Changing a minibinder against an Aquificota exonuclease

The target is an exonuclease from Aquificota.

Target sequence: MLTIFHNFASQIKLEEMARTALAYGTDLIVVSKATGMAAQAGIPTVSRLVFEKGGKLLVTHSLEEALEVLKPKEVFLITDLAEEELRREEVSPEAAFVFFGNYPVKKEEELGKLRFISPKGLSEVAQVCLLFERYKG

Starting binder sequence: GSLFVFVEFERQPDGSLKVTALALVVRSKIKPGSPEGQRLYNEMYAIAEKYAKNNDLESFEKDAKALARKYGIDPKRLGIALIIRKAPPHN

Predicted structure:
């Protein structure tokens, strides 16, 4: 499972996303289009966390670039804007799951399948936890 | 020992990648500025150039791990950061 943390501006939120994914045994952190303090301070902190565990960090200017590097077989855009819930049978090791620091724009919605993780209204960090707890086995 | 590889690429308008920076943080017997340290740097740079041509992240990681092993660094202590930026427009 690939997780992509897209368009985050909050340092603390981005660091919490990365810490959570690393705690679940992820060895690759992907950050696309980080801005503000997420870019200025969050990415350096995430780099250090990845260093300590011997993992990988990918930082790109756009979601499209991250997908070009990763070449996942399936892309799920995790957002409460979605009408359809993420189904367990859709999940594979070759799928990418995009979490948004802000709602996706129209152009980004074309890059994958929109899915929500029930219940709606949860923080992005909670959605990452639920992805790993409900869908990774 | 341990090794962290920081590689920056620039995505060109024609879709190609260009290596724009490489930094290594080495915690081993290899001294910065030594002939061995320079060889490690040059070999890692060649791996980055190869990635710029083939866009194959699995091959990059595989090659980087093999290089770490060649220099006595446990591949489990290899960290990799790839930064991909968009080329600025030219006037």
């Amino acid at each position: 499972m690939l997780t992509i943390f897209h368009n985050f501006a909050s340092q603390i939120k981005l660091e919490e996303m990365a810490r959570t994914a690393l705690a679940y045994g992820t060895d690759l952190i992907v950050v696309s289009k980080a801005t503000g303090m997420a870019a200025q301070a969050g990415i350096p902190t995430v780099s250090r966390l990845v260093f300590e565990k011997g993992g990988k960090l990918l930082v790109t200017h756009s979601l499209e670039e991250a997908l070009e590097v990763l070449k996942p077989k399936e892309v799920f855009l995790i957002t409460d804007l979605a009408e359809e819930e993420l189904r367990r049978e859709e999940v594979s090791p070759e799928a990418a799951f995009v979490f948004f620091g802000n709602y996706p724009v129209k152009k980004e919605e074309e890059l994958g399948k929109l899915r929500f993780i029930s219940p709606k209204g949860l923080s992005e960090v909670a959605q990452v936890c639920l992805l790993f707890e409900r869908y990774k086995g | 020992g341990s090794l962290f590889v920081f590689v920056e690429f620039e995505r060109q308008p024609d879709g190609s990648l260009k290596v724009t920076a490489l930094a290594l943080v080495v915690r081993s017997k290899i001294k910065p500025g030594s002939p061995e340290g320079q060889r490690l740097y040059n070999e890692m740079y060649a791996i980055a150039e190869k990635y710029a041509k083939n866009n194959d992240l699995e091959s990059f990681e595989k090659d980087a791990k093999a290089l770490a092993r060649k220099y006595g660094i446990d591949p489990k202590r290899l960290g990799i950061a790839l930064i991909i930026r968009k080329a600025p427009p030219h006037n």

All structures and outcomes here are computed by a structure prediction model, and none has been tested experimentally.

The first variant makes the change E61->D in the binder's second helix. E61 forms a salt bridge with target K56 but also lies near the like-charged target D27. The result is a predicted gain, and this variant becomes the reference. D61 keeps the salt bridge and no longer approaches D27, so the shorter side chain probably relieves some repulsion, even though binder K65 now sits near target K56.

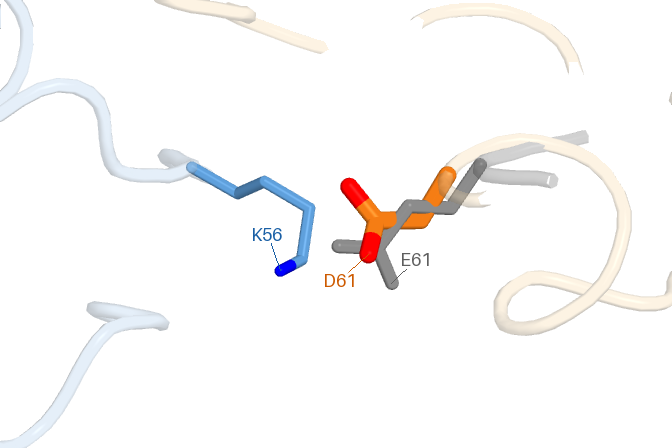
E61->D beside target K56, with the old side chain in gray, the new one in orange and target residues in blue. Only one of the repeated predictions is pictured each time, with dashes for its possible hydrogen bonds; only those that persist from model to model count as bonds in the text.

F6->Q replaces an aromatic ring on the binder's first strand that rests against target F51. The calculation sees no real difference, and F6 stays. Q6 loses the F51 contact and only grazes target S47, which suggests that this ring contact contributes little.

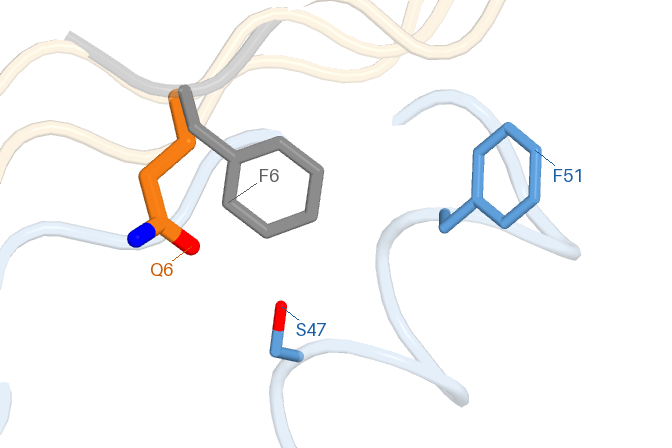
F6->Q with target S47 and F51.

I80->V shortens a side chain on the binder's third strand. I80 makes backbone hydrogen bonds with target G55 and L57 and leans on target K56. Predicted affinity is essentially unchanged, so the reference keeps I80. V80 gives up the K56 contact but retains the backbone bonds, which seem to matter more here.

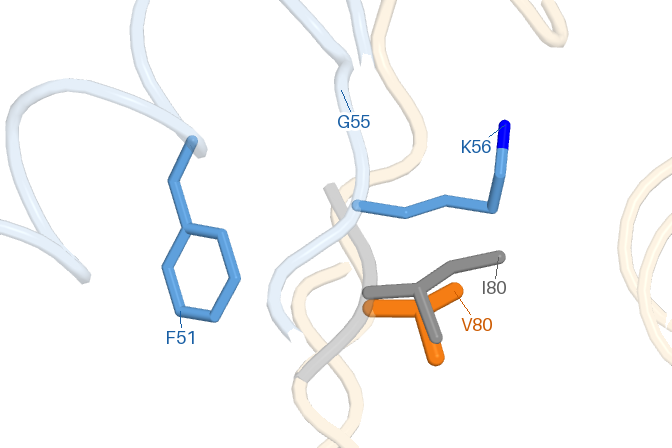
I80->V with target F51, G55 and K56.

The next variant combines F6->L and K76->L. Binder F6 touches target F51, while K76, in a loop, just brushes target K53 and G54. The pair is strongly disfavored by the calculation and is dropped. L6 has no lasting contact with the target, and L76 brushes the same residues as before. Since F6->Q also lost the F51 contact without penalty, the contacts do not explain this result, and neither change can be blamed individually.

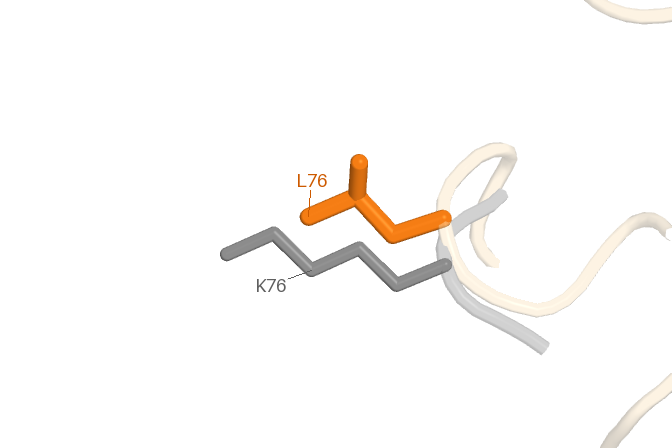
K76->L, with no target residue near enough to draw.

I84->W puts a large ring system on the third strand, where I84 has a backbone hydrogen bond to target V59 and lies against target E65. This is expected to reduce affinity sharply, and I84 is retained. The model can no longer place the binder with confidence. Tryptophan may be too bulky for the space beside the target's strand.

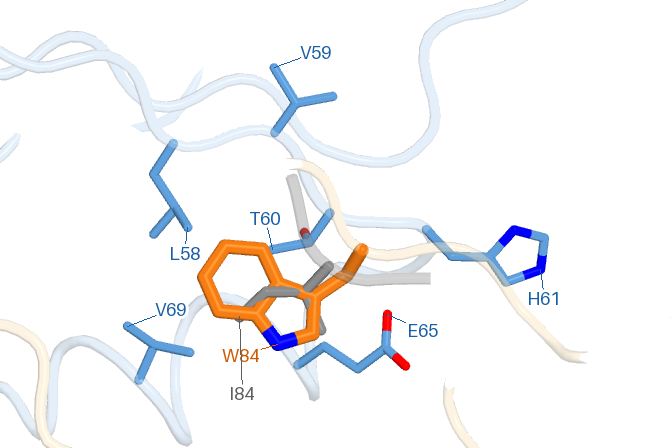
I84->W among target L58, V59, T60, H61, E65 and V69.

G79->S adds a side chain to the third strand at a point where glycine lightly touches target F51, G54 and G55. A predicted loss follows, so glycine stays. S79 hydrogen-bonds to the backbone of target F51 and presses against F51 and G54. An extra hydrogen bond need not help: even a small side chain may crowd a place where the two chains pass closely.

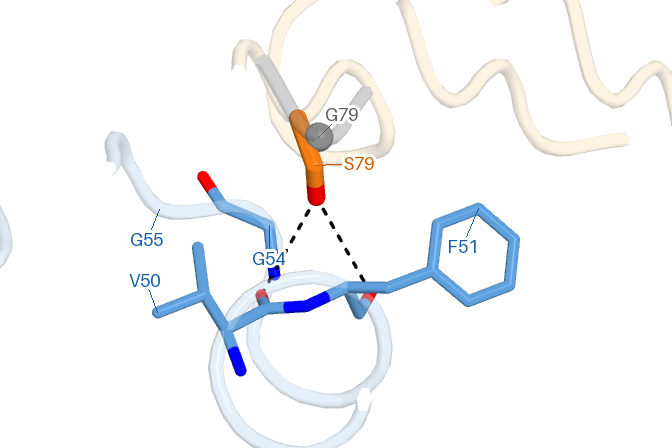
G79->S with target V50, F51, G54 and G55.

N54->E introduces a negative charge in the binder's first helix, at a residue that makes no persistent contact with the target. The variant comes out level with the reference and is set aside. E54 does not engage the target either, which probably explains the indifference.

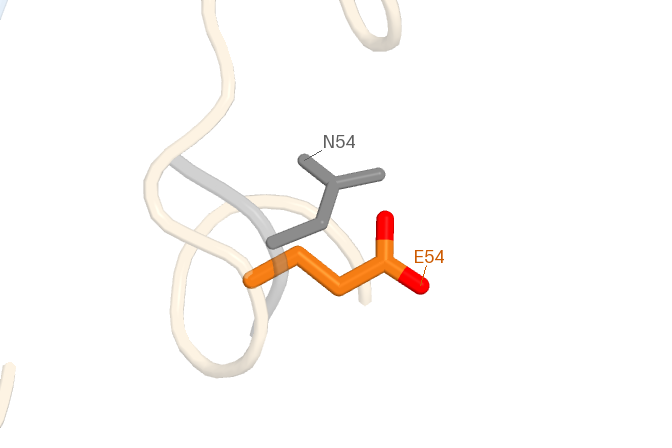
N54->E, with no target residue within drawing range.

I84->R places a positive charge at the binder position that adjoins target E65 and bonds through its backbone to target V59. The calculation gives a large predicted loss, and the change is discarded. As with tryptophan, the binder's placement becomes uncertain. A salt bridge to E65 might seem plausible, but the site appears to suit a compact nonpolar group better than a long, charged one.

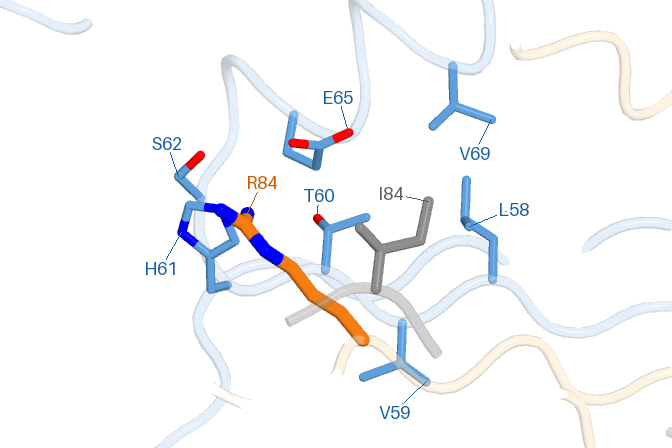
I84->R, laid onto the earlier design's pose, with target L58 through S62, E65 and V69.

I80->L rearranges the branching of the binder residue that touches target K56 and pairs with the backbone of target G55 and L57. No appreciable change in affinity is expected, and I80 remains. L80 preserves all these interactions. Together with the valine result, this suggests that the exact aliphatic shape matters little while the strands stay paired.

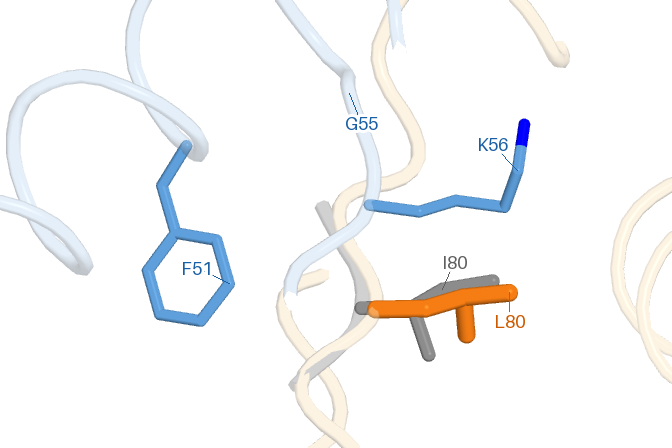
I80->L with target F51, G55 and K56.

Y51->F and A81->V are tried together. Binder Y51, in the first helix, only skims target V69, and A81, on the third strand, touches target F51 and L57. The combination is favored by the calculation and becomes the reference. Binder F51 now sits firmly against V69, while V81 contacts target S47 and L57. Elsewhere, binder L57 reaches target L28, and binder L78 gains a backbone hydrogen bond to target G55. Closer nonpolar packing and longer strand pairing are likely reasons, though the share of each change is unknown.

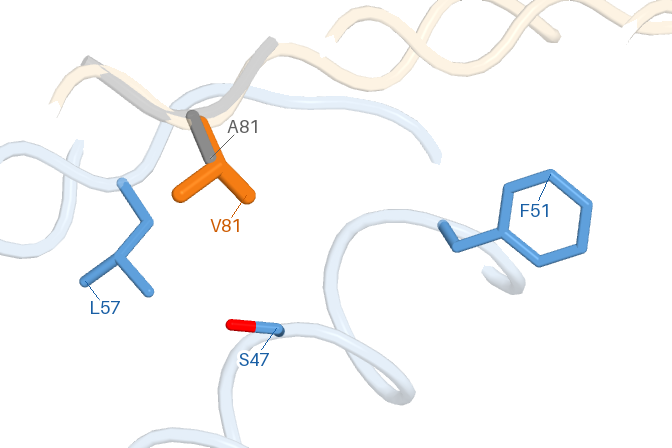
A81->V with target S47, F51 and L57.

L78->Y alters the third-strand residue that has just acquired the backbone bond to target G55. It is expected to reduce affinity, so L78 is kept. Y78 loses that bond and makes only glancing contact with target G54 and G55, while the contact with target L58 shifts from binder I84 to L82. The larger ring may unsettle this end of the paired strand.

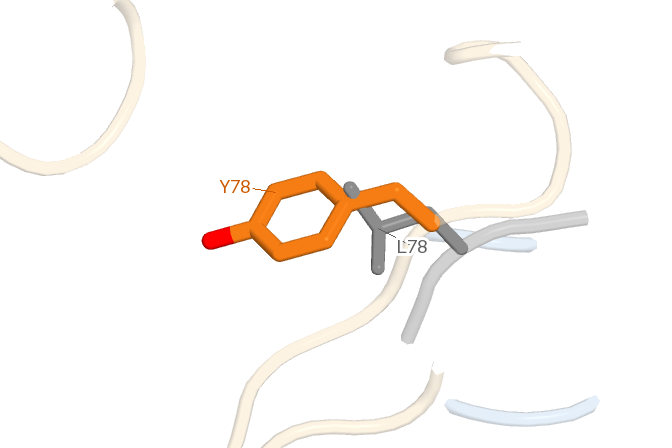
L78->Y, with no target residue close enough to show.

G79->Y puts an aromatic ring where the binder's glycine now skirts target V50, G54 and G55. The predicted loss is large, and G79 stays. Like serine, Y79 bonds to the backbone of target F51 and lies against F51 and G54. However, binder L78 loses its bond to target G55, and V81 loses contact with target S47. A side chain here seems to wedge the chains apart, more so when it is big.

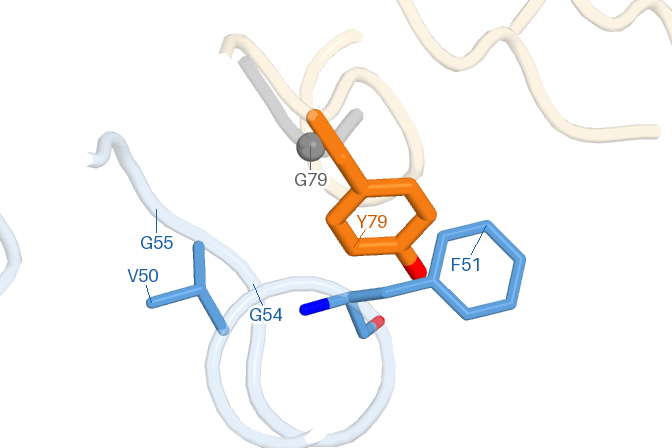
G79->Y with target V50, F51, G54 and G55.

N55->L makes a binder loop residue nonpolar. N55 takes part in a backbone hydrogen bond with target K71. The change is expected to enhance affinity and joins the reference. L55 keeps that bond and adds contact with target E68, although binder I84 loses touch with target L58. Glutamate has a nonpolar stem beneath its charged tip, and leucine may benefit from covering it.

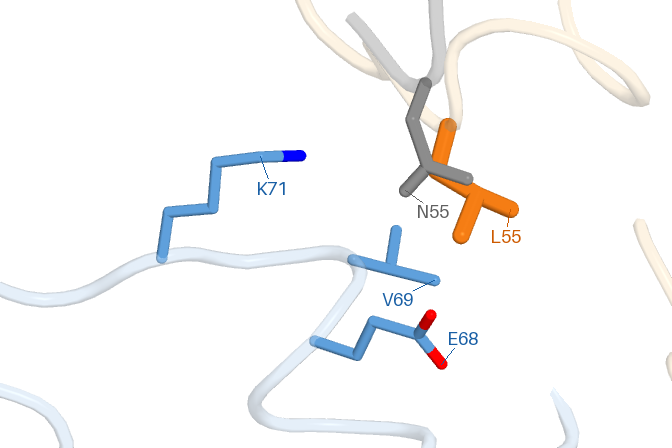
N55->L with target E68, V69 and K71.

F4->D exchanges a ring on the binder's first strand, in contact with target F51, for a small acidic group. The outcome is a predicted gain, and D4 is carried forward. Aspartate still touches F51 and forms no new salt bridge or hydrogen bond with the target, so the contacts leave this gain unexplained.

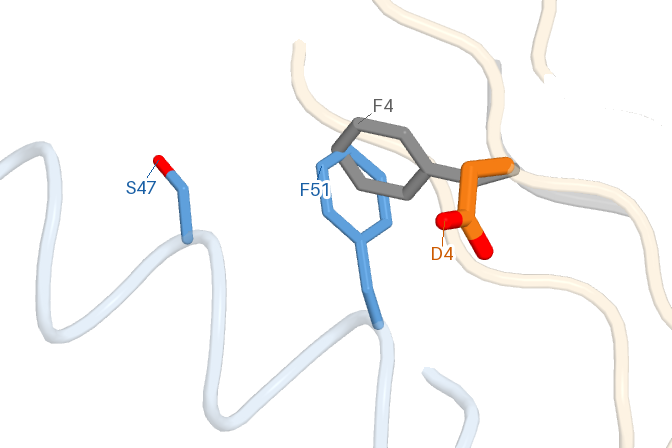
F4->D with target S47 and F51.

I84->H tests a polar ring in place of the binder isoleucine that meets target E65 and bonds to the backbone of V59. The calculation disfavors it, and the reference is unchanged. H84 keeps the V59 bond and trades E65 for target T60, and both H84 and binder K86 gain backbone hydrogen bonds with target H61. These additions apparently fail to make up for the fit of an aliphatic side chain.

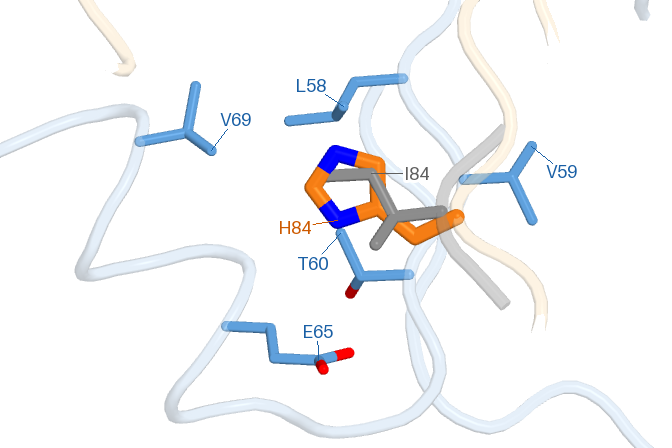
I84->H with target L58, V59, T60, E65 and V69.

K76->R keeps the positive charge of the binder loop residue that grazes target K53 and G54. The predicted effect is negligible, and K76 stays. R76 makes the same faint contacts, as might be expected of a conservative change at the edge of the interface.

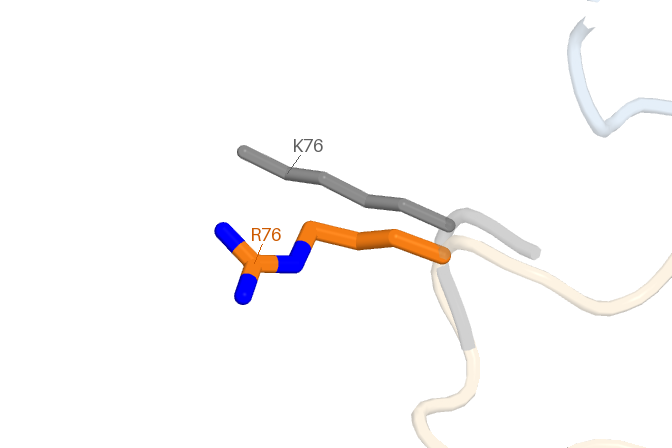
K76->R, with no target residue near enough to appear.

D61->S removes the charge from the binder residue that touches target K56 and forms a salt bridge with it. The calculation rates the two designs about equally, so D61 is retained. S61 still touches K56, but without the bridge. This fits the idea that the earlier gain came from moving a negative charge away from target D27, and that the bridge adds little on balance.

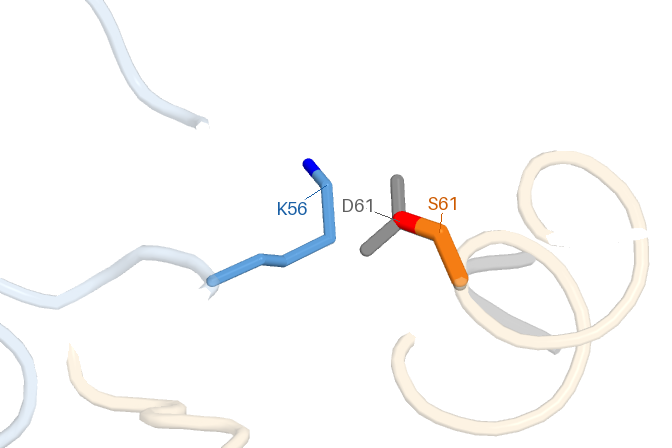
D61->S beside target K56.

I84->L swaps in an isomer at the binder position that contacts target E65 and pairs with V59. Predicted affinity holds steady, and I84 remains. L84 preserves both interactions and also touches target T60. Of the replacements tried here, only leucine is tolerated, which points to a need for a medium-sized aliphatic side chain.

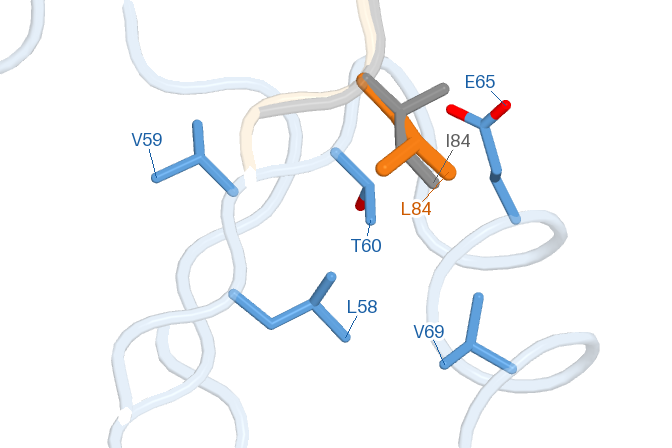
I84->L with target L58, V59, T60, E65 and V69.

The best design overall carries F4->D, Y51->F, N55->L, E61->D and A81->V. The calculation favors it over the starting binder by a wide margin and models its interface with confidence.

Final binder sequence: GSLDVFVEFERQPDGSLKVTALALVVRSKIKPGSPEGQRLYNEMYAIAEKFAKNLDLESFDKDAKALARKYGIDPKRLGIVLIIRKAPPHN

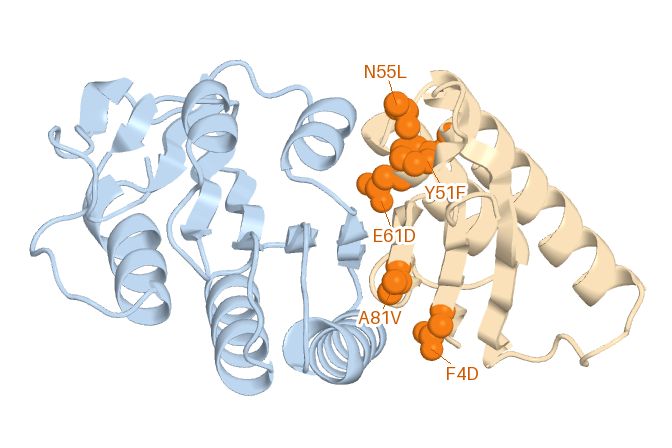
The whole final complex, with the target in pale blue, the binder in pale orange and side chains that differ from the start as orange spheres.

Against this target, the predictions favor a binder strand that pairs with the exposed edge of the target's sheet, with binder L78, I80, L82 and I84 making backbone hydrogen bonds along target G55, L57 and V59. On the binder, leucine is preferred to tyrosine at 78, and glycine to serine or tyrosine at 79. Position 80 accepts isoleucine, valine or leucine. Position 84 suits isoleucine or leucine, while histidine and especially tryptophan or arginine are best avoided.

Around that strand, the predictions favor nonpolar contacts: binder V81 against target S47, F51 and L57, binder F51 and L57 against target V69, and binder L55 against target E68. The evidence for binder F51 and V81 applies only to the pair. Binder R11 forms salt bridges with target E65 and E68, and binder I83 and K86 touch target V59 and H61, but none of these was varied.

A short side chain, aspartate or serine, suits binder position 61 near target K56 and D27, and aspartate is favored over phenylalanine at position 4 for reasons that remain unclear. Binder positions 6, 54 and 76 each tolerate the single change tried, but leucines at both 6 and 76 should be avoided. Above all, the predictions favor keeping the paired strand uncrowded, even where a different side chain would offer another hydrogen bond.